# Minibinder design against a DUF4360 protein

The target is a DUF4360 domain-containing protein from Pseudonocardiaceae, possibly just one domain of it.

Target sequence: MITTMLALAVALSMQTPTATAADEVPAGRVTVHVVTANGSGCPAGSTEVHVADDNSEFTFTHREGYVAKVGPGADPTDIRKNCQLSLDVRVPSGFTFGIVRAEYSGRISLAAGAQAWQGADYYFQGQTPTARRIHPFTGPQRGDWATADVTDPGSVVYAPCNDHRYFNVNTALRVSAGTSNPQTTASWISMDSPDRNPNGRFRFIWKRC

Starting design: QKYSKGEIDVDYKETRKMTPEQIKEMIREQLRANGMEVTENFVNFLFPGIQEDLAEYASQSGDARAAQQ

The two are predicted to dock like this:
């Protein structure tokens, strides 16, 4: 009777070793703040970030203006837009993080023969990005777009333990009229959220230090 | 929401060693692998963006080395 109560409490506390960082999401506070936002697609103060309540991911949202366009009334420089975010990611003691999946989304309207692409990379301060994934689009296409860049868990680059670094995210949008007629027909791709949906969604993967 | 499946993977270290024509051929190969139409107009649309990305990568790499001096 007394023995059962004692064995249960001790066994539960001792039977569940902490899983590896790849299998565990820390319960402590995770925060993400924009340190800088630079680029033709993301004026300072126009980008929000949010950490999921379960610490599994963070999202960013561009409020307005992240639109690459060609056609009537477009400035010649509107055919490309970019954004560099520098993010301060704070994680619980004893953990560090990498990104295993990056999702992007926005809206698109391409005339037949028009072309667009969306590209992104990310890296930690003091390092350089190793690769960019580019997602091309061809017209005709209208509506929502979404892309996902998945990193094999064994290839994830983690933030250094015990050496805090900003997390940098570089995004870009491009559009071309291609074989469409830009004197009569507009084509564009955007990564902003008039409907408040996130434009980026970054899934954490965790490692113990 | 359905995710676009077409992608071009640009490894910066490997791609910076390539000539412009080698980069364009890499673009053609990856467009074909994604089942996308390969036209020179589309290749010439994608190529300048990759060149700019490579230049940015080289600038970041050079700045990191210079800062160590």
């Amino acid at each position: 009777m007394i023995t059962t109560m004692l064995a249960l409490a001790v066994a539960l506390s001792m039977q569940t070793p902490t899983a590896t960082a790849a299998d565990e999401v820390p319960a402590g506070r995770v925060t993400v703040h924009v340190v800088t936002a630079n680029g033709s697609g993301c004026p300072a103060g126009s980008t929000e970030v949010h950490v999921a309540d379960d610490n599994s991911e963070f999202t960013f949202t561009h409020r307005e203006g992240y639109v690459a366009k060609v056609g009537p009334g477009a400035d010649p420089t509107d055919i490309r837009k970019n954004c560099q975010l520098s993010l301060d990611v704070r994680v619980p003691s004893g953990f560090t993080f990498g990104i295993v999946r990056a999702e992007y989304s926005g809206r698109i309207s391409l005339a037949a023969g028009a072309q667009a692409w969306q590209g992104a990379d990310y890296y930690f301060q003091g390092q350089t990005p190793t690769a960019r994934r580019i997602h091309p689009f061809t017209g005709p296409q209208r509506g929502d777009w979404a892309t996902a860049d998945v990193t094999d868990p064994g290839s994830v680059v983690y933030a250094p333990c015990n050496d805090h670094r900003y997390f940098n995210v570089n995004t870009a949008l491009r559009v071309s009229a291609g074989t469409s007629n830009p004197q009569t027909t507009a084509s564009w791709i955007s990564m902003d959220s008039p409907d408040r949906n996130p434009n980026g969604r970054f899934r954490f993967i965790w490692k113990r230090c | 929401q359905k995710y676009s499946k077409g992608e071009i993977d640009v490894d910066y270290k490997e791609t910076r060693k390539m000539t412009p024509e080698q980069i364009k051929e890499m673009i053609r190969e990856q467009l074909r692998a994604n089942g996308m139409e390969v036209t020179e107009n589309f290749v010439n649309f994608l190529f300048p963006g990759i060149q700019e990305d490579l230049a940015e990568y080289a600038s970041q790499s050079g700045d990191a080395r210079a800062a160590q001096q």

The 69-residue binder pairs its first strand with the target backbone at R132 and I134. Its N-terminal loop lies by target A146, and its third helix covers the surface around target W117 and R174. Every structure here, and every gain, loss or neutral result, is a computed estimate rather than a measurement. Residues numbered 80 and above are the target's, and the rest are the binder's.

Variant 1. Y12F and Q60K alter a tyrosine that hydrogen-bonds to target D121 and a glutamine that grazes Y123. The pair is predicted to compromise affinity. F12 still packs along P129 to R132 but has no hydroxyl for D121, while K60 hydrogen-bonds to Y123. Either mutation could be responsible.

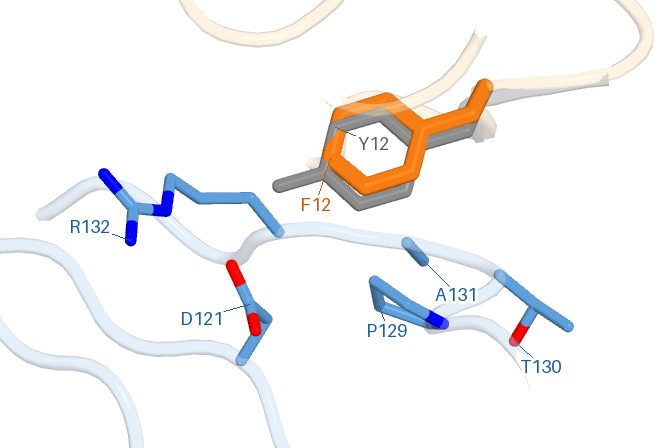
Y12F beside target D121 and P129 to R132, with the old side chain gray, the new one orange and target residues blue. Throughout, dashed lines are the polar contacts of just the one model drawn; the discussion ignores those that don't recur across predictions.

Variant 2. E7M replaces a glutamate near the like-charged target D149, and Y12V replaces the ring lying along P129 to R132. This variant is expected to bind far more weakly than the best design so far. No reliable pose emerges, perhaps because valine cannot cover the ring's footprint.

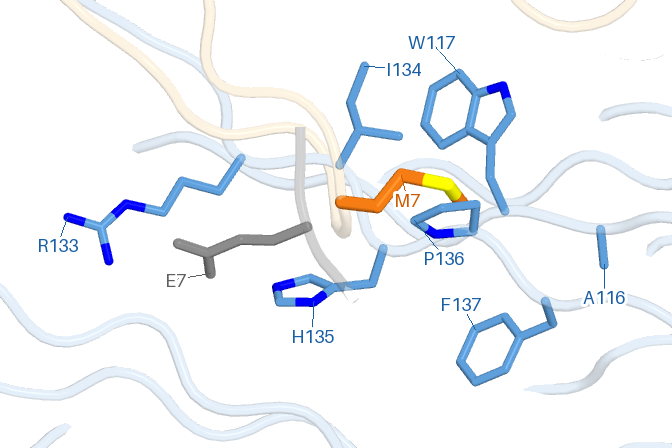
E7M, overlaid on the earlier pose, with target R133 to F137.

Variant 3. Y12D, F42T and S61M change the same tyrosine, a phenylalanine against target Q115, P136 and T138, and a serine skimming T128. Versus the best design so far, predicted binding is much worse. The model cannot place the binder confidently. Losing both rings plausibly hurts, and D12 could repel D121.

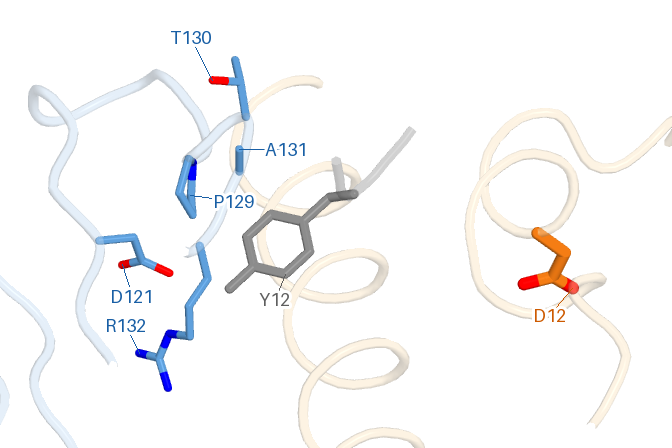
Y12D, overlaid on the earlier pose, with target D121 and P129 to R132.

Variant 4. Y12F and Q60K return with F45M, which replaces a ring spanning target Q115 to W117 and R174 to S176. The binder is likely looser in the prediction. F12 again lacks the D121 bond, K60 makes only glancing contact, and M45 reaches just Q115, W117 and S176. A flexible chain may cover this patch less well than a flat ring.

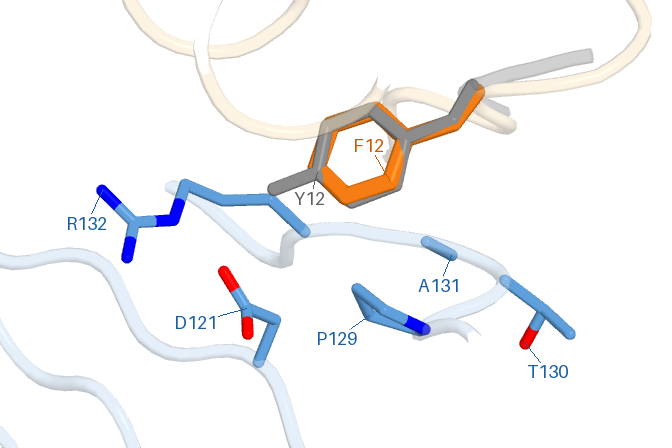
Y12F with target D121 and P129 to R132.

Variant 5. S4V and V10Q alter residues whose backbones pair with target A146 and R132, respectively. Together they are a large predicted loss for binding. The pose becomes uncertain, possibly because glutamine favors a strand less than valine does.

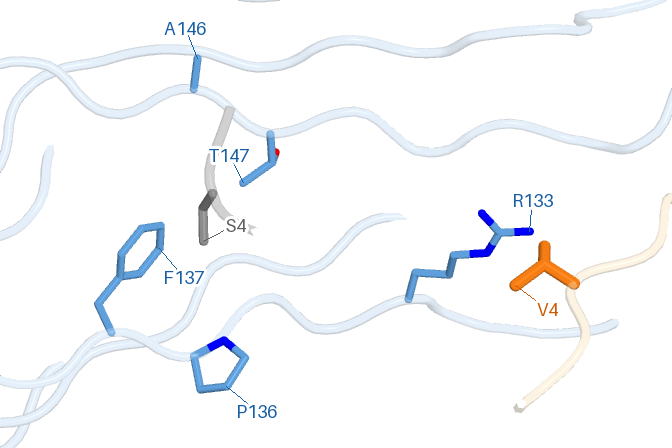
S4V, overlaid on the earlier pose, with target F137, A146 and T147.

Variant 6. K2M, E7D and F45L change a lysine brushing target A146, the glutamate near D149 and the ring on W117. The mutations sharply compromise predicted affinity. M2 finds no stable partner, D7 hydrogen-bonds to H135, and L45 keeps most of the ring's contacts. Binder Y3 loses E103 and T147, so a disturbed N-terminal loop may contribute.

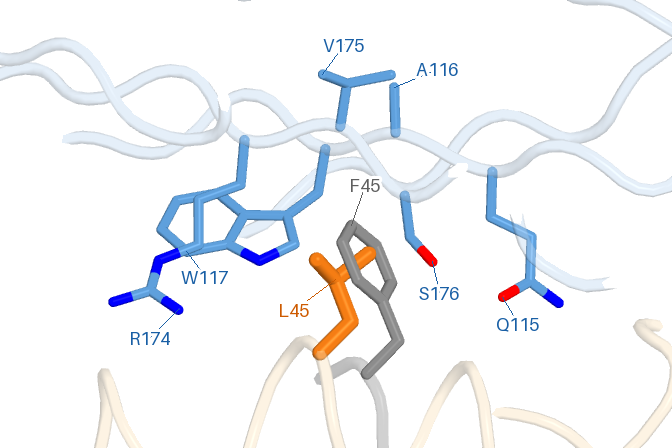
F45L with target Q115 to W117 and R174 to S176.

Variant 7. G6V, I8W and V10Q affect residues that make backbone hydrogen bonds to target H135, I134 and R132, respectively. Binding is expected to be far weaker than for the best design so far. No dependable pose is found, suggesting that the added bulk or the loss of valine upsets strand pairing.

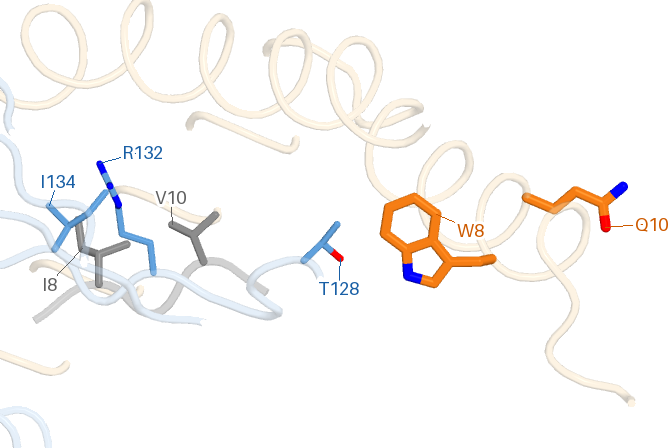
I8W and V10Q, overlaid on the earlier pose, with target T128, R132 and I134.

Variant 8. G49V replaces a glycine just within reach of target W117 and R174, and Q60V replaces the glutamine grazing Y123. Versus the best design so far, the modelled variant binds worse. V49 packs against both residues, but V60 has no lasting contact and binder I50 leaves I134. Valine may nudge the helix out of place.

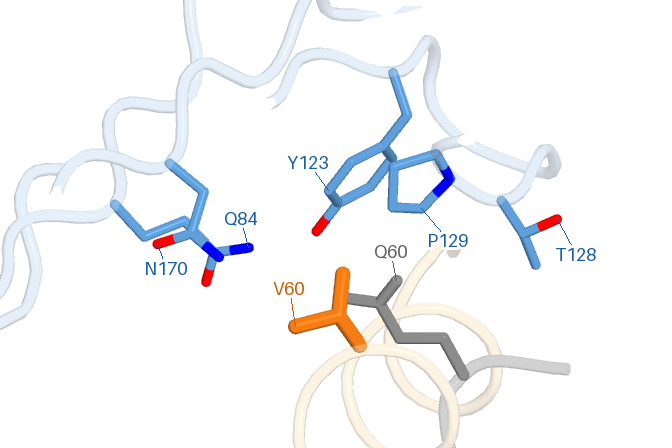
Q60V with target Q84, Y123, T128, P129 and N170.

Variant 9. Q1D changes the residue resting on target A146, and V10T changes the valine paired with R132. The prediction is a much looser binder, with no convincing pose. Threonine keeps valine's branched shape, so position 10 may need to be nonpolar, although D1 could also be the cause.

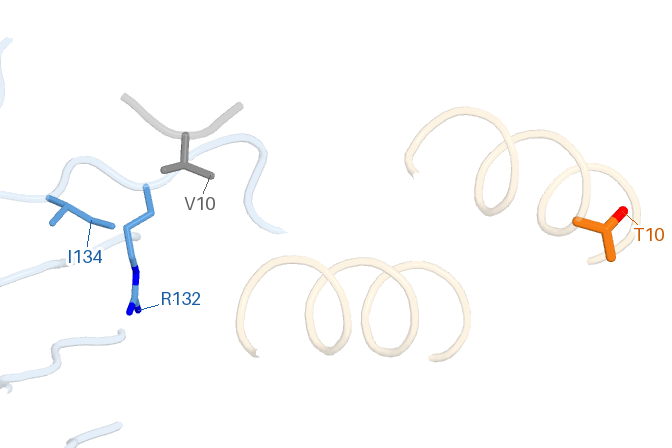
V10T, overlaid on the earlier pose, with target R132 and I134.

Variant 10. Q1L and S4P alter loop residues touching target A146, while V38P lies away from the interface. The set is a predicted gain for binding and is carried forward. The loop relocates: L1 meets S155 and V157, binder K2 pairs with their backbone, and P4 packs against I99, Y122, D149 and V150. Proline cannot donate a backbone hydrogen bond, which may encourage the move.

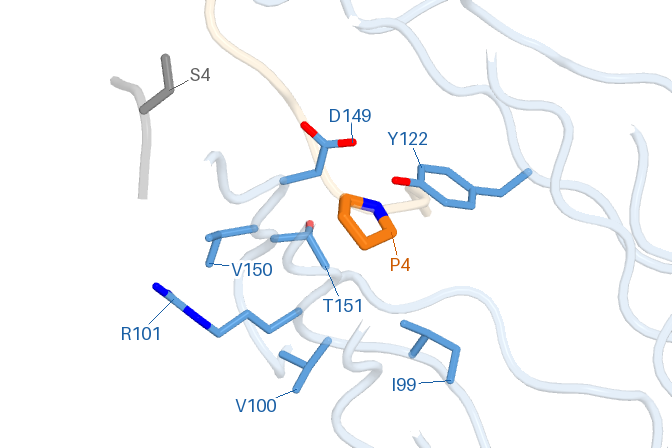
S4P, with the old binder overlaid on the new pose, near target I99, Y122, D149 and V150.

Variant 11. Y3F, E7Q and F45T change a tyrosine now hydrogen-bonded to target F124 and Q127, a glutamate now bonded to H135, and the ring on W117. They are predicted to reduce affinity. F3 and Q7 keep their packing but lose those bonds. T45 bonds to Q115 yet packs only on W117, probably too little to replace the ring.

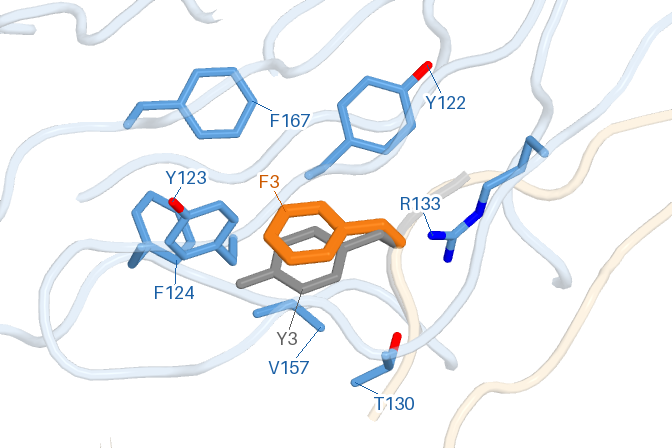
Y3F with target Y122 to F124, R133 and V157.

Variant 12. F42H alters the ring against target Q115, P136 and T138, and E52Q alters a glutamate salt-bridged to R80 and R174. This variant is predicted to show much weaker binding. Its placement is uncertain, and both the more polar ring and the missing charge are plausible causes.

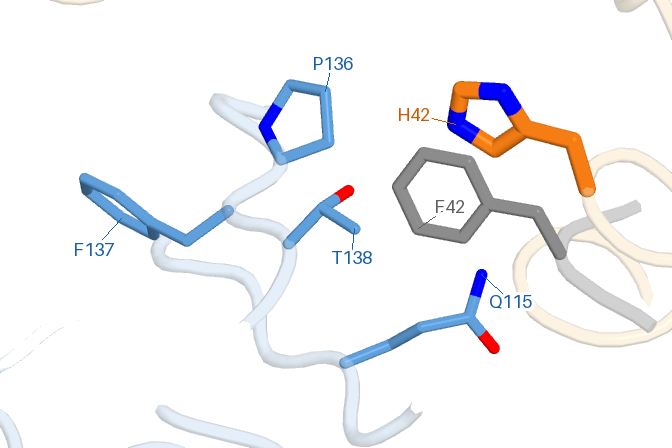
F42H with target Q115 and P136 to T138.

Variant 13. K2I replaces the lysine paired with target S155 and V157, and D9T replaces an aspartate skimming R132 and R133. Versus the best design so far, the pair is predicted to bind better, and both are kept. The pose shifts, and I2 nestles against F137 and Q141 to W145, pairing its backbone with D144 and A146. Isoleucine likely suits this aromatic patch, while T9 makes little contact but may steady the strand.

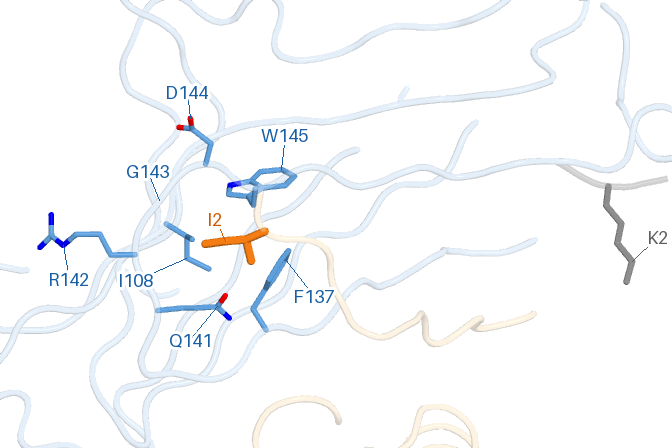
K2I, with the old binder overlaid on the new pose, near target I108, F137 and Q141 to W145.

Variant 14. E7S changes a glutamate now salt-bridged to target R133 but still near D149, and Y57W changes a ring on T128 and P129. The computed binder is likely tighter and becomes the best design so far. S7 stays against H135, binder T9 hydrogen-bonds to R133, and W57 bonds to the P129 backbone. Relieved repulsion and the indole's new bond could both help.

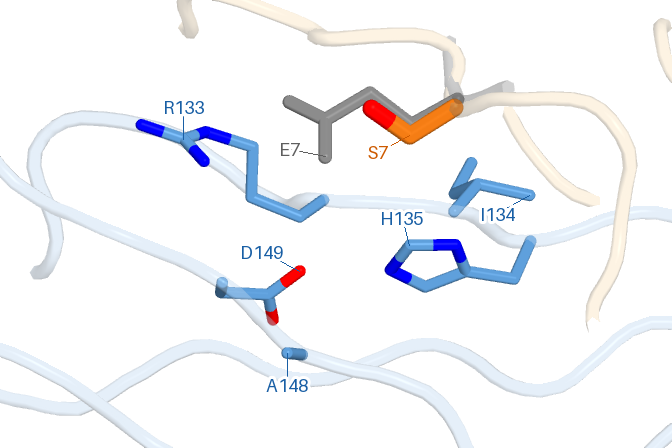
E7S with target R133 to H135, A148 and D149.

Variant 15. Y3K replaces the tyrosine now on target A146, and F42L replaces the ring against Q115, P136 and T138. This is a predicted gain for binding, and both are retained. K3 makes little contact, and L42 keeps Q115 and T138. Binder N41 gains hydrogen bonds to G113 and Q115, and D53 reaches W117, so a smaller nonpolar residue may let the helix settle.

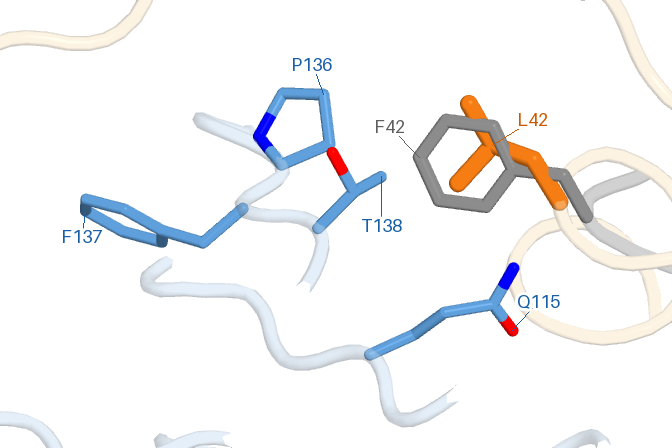
F42L with target Q115 and P136 to T138.

Variant 16. Y12F changes the tyrosine now hydrogen-bonded to target D121 and R132, and E56D shortens a glutamate salt-bridged to R80. The mutations leave predicted affinity about the same and are not kept. F12 retains its packing, D56 holds the bridge, and binder E52 regains one to R80. The hydroxyl looks dispensable here, which casts some suspicion on Q60K in variants 1 and 4.

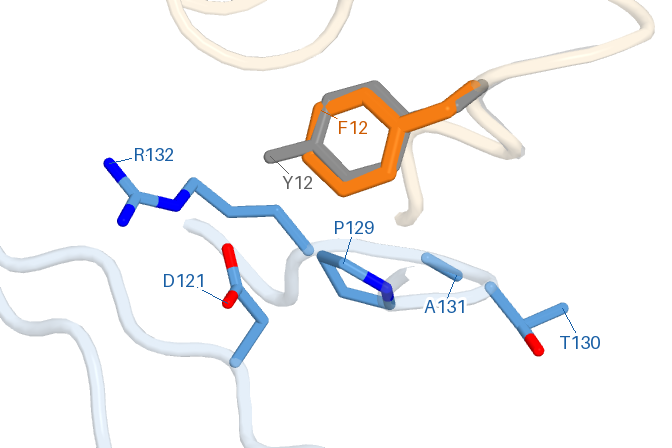
Y12F with target D121 and P129 to R132.

Variant 17. L46W enlarges a leucine grazing target I134 and P136, and I50F enlarges an isoleucine packed on I134. The variant is expected to bind far more weakly than the best design so far. W46 contacts W117, I134 and P136, but F50 hardly reaches I134 and binder N41 loses its bonds to G113 and Q115. The bulk probably displaces the helix.

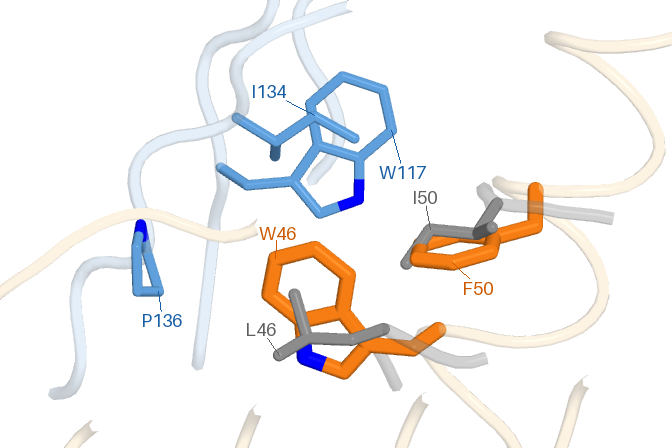
L46W and I50F with target W117, I134 and P136.

Variant 18. I2V, F45L and E52R change the isoleucine against target F137 and W145, the ring on W117 and the glutamate bridged to R174. Versus the best design so far, predicted binding is far worse. V2 loses backbone pairing with A146, L45 touches only W117, and R52 sits near R80. Thinner packing and charge repulsion probably combine.

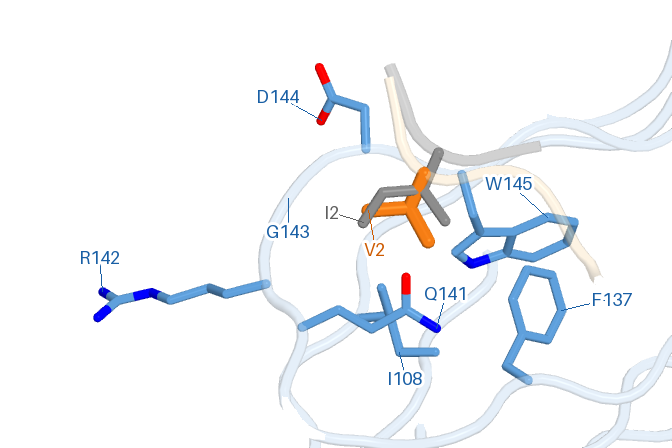
I2V with target I108, F137 and Q141 to W145.

The best design overall is variant 15, which carries Q1L, K2I, Y3K, S4P, E7S, D9T, V38P, F42L and Y57W. It is predicted to bind far better than the start, with a confidently modelled interface.

Final design: LIKPKGSITVDYKETRKMTPEQIKEMIREQLRANGMEPTENLVNFLFPGIQEDLAEWASQSGDARAAQQ

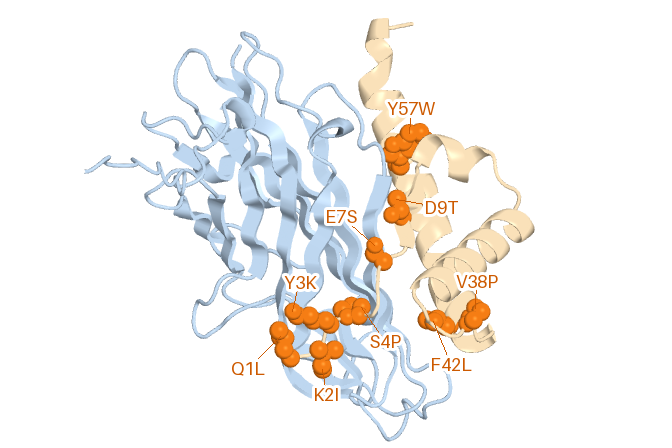
The final complex, with the target pale blue, the binder pale orange and side chains that differ from the start as orange spheres.

Mutations always came in groups, so preferences at single positions are inferences. The predictions favor a strand with I8 and V10 paired to target I134 and R132, followed by an aromatic ring at 12 along P129 to R132. Ahead of the strand, they favor nonpolar L1, I2 and P4 around target F137 and W145, and a small, neutral residue at 7.

On the third helix, they favor leucine at 42, phenylalanine at 45 over target W117, and tryptophan at 57 by P129. Acidic residues at 52, 53 and 56 complement target R80, R132 and R174. The predictions argue against polar residues at 10 or 42, losing the ring at 12 or 45, added bulk at 46, 49 and 50, and removing or reversing the charge at 52.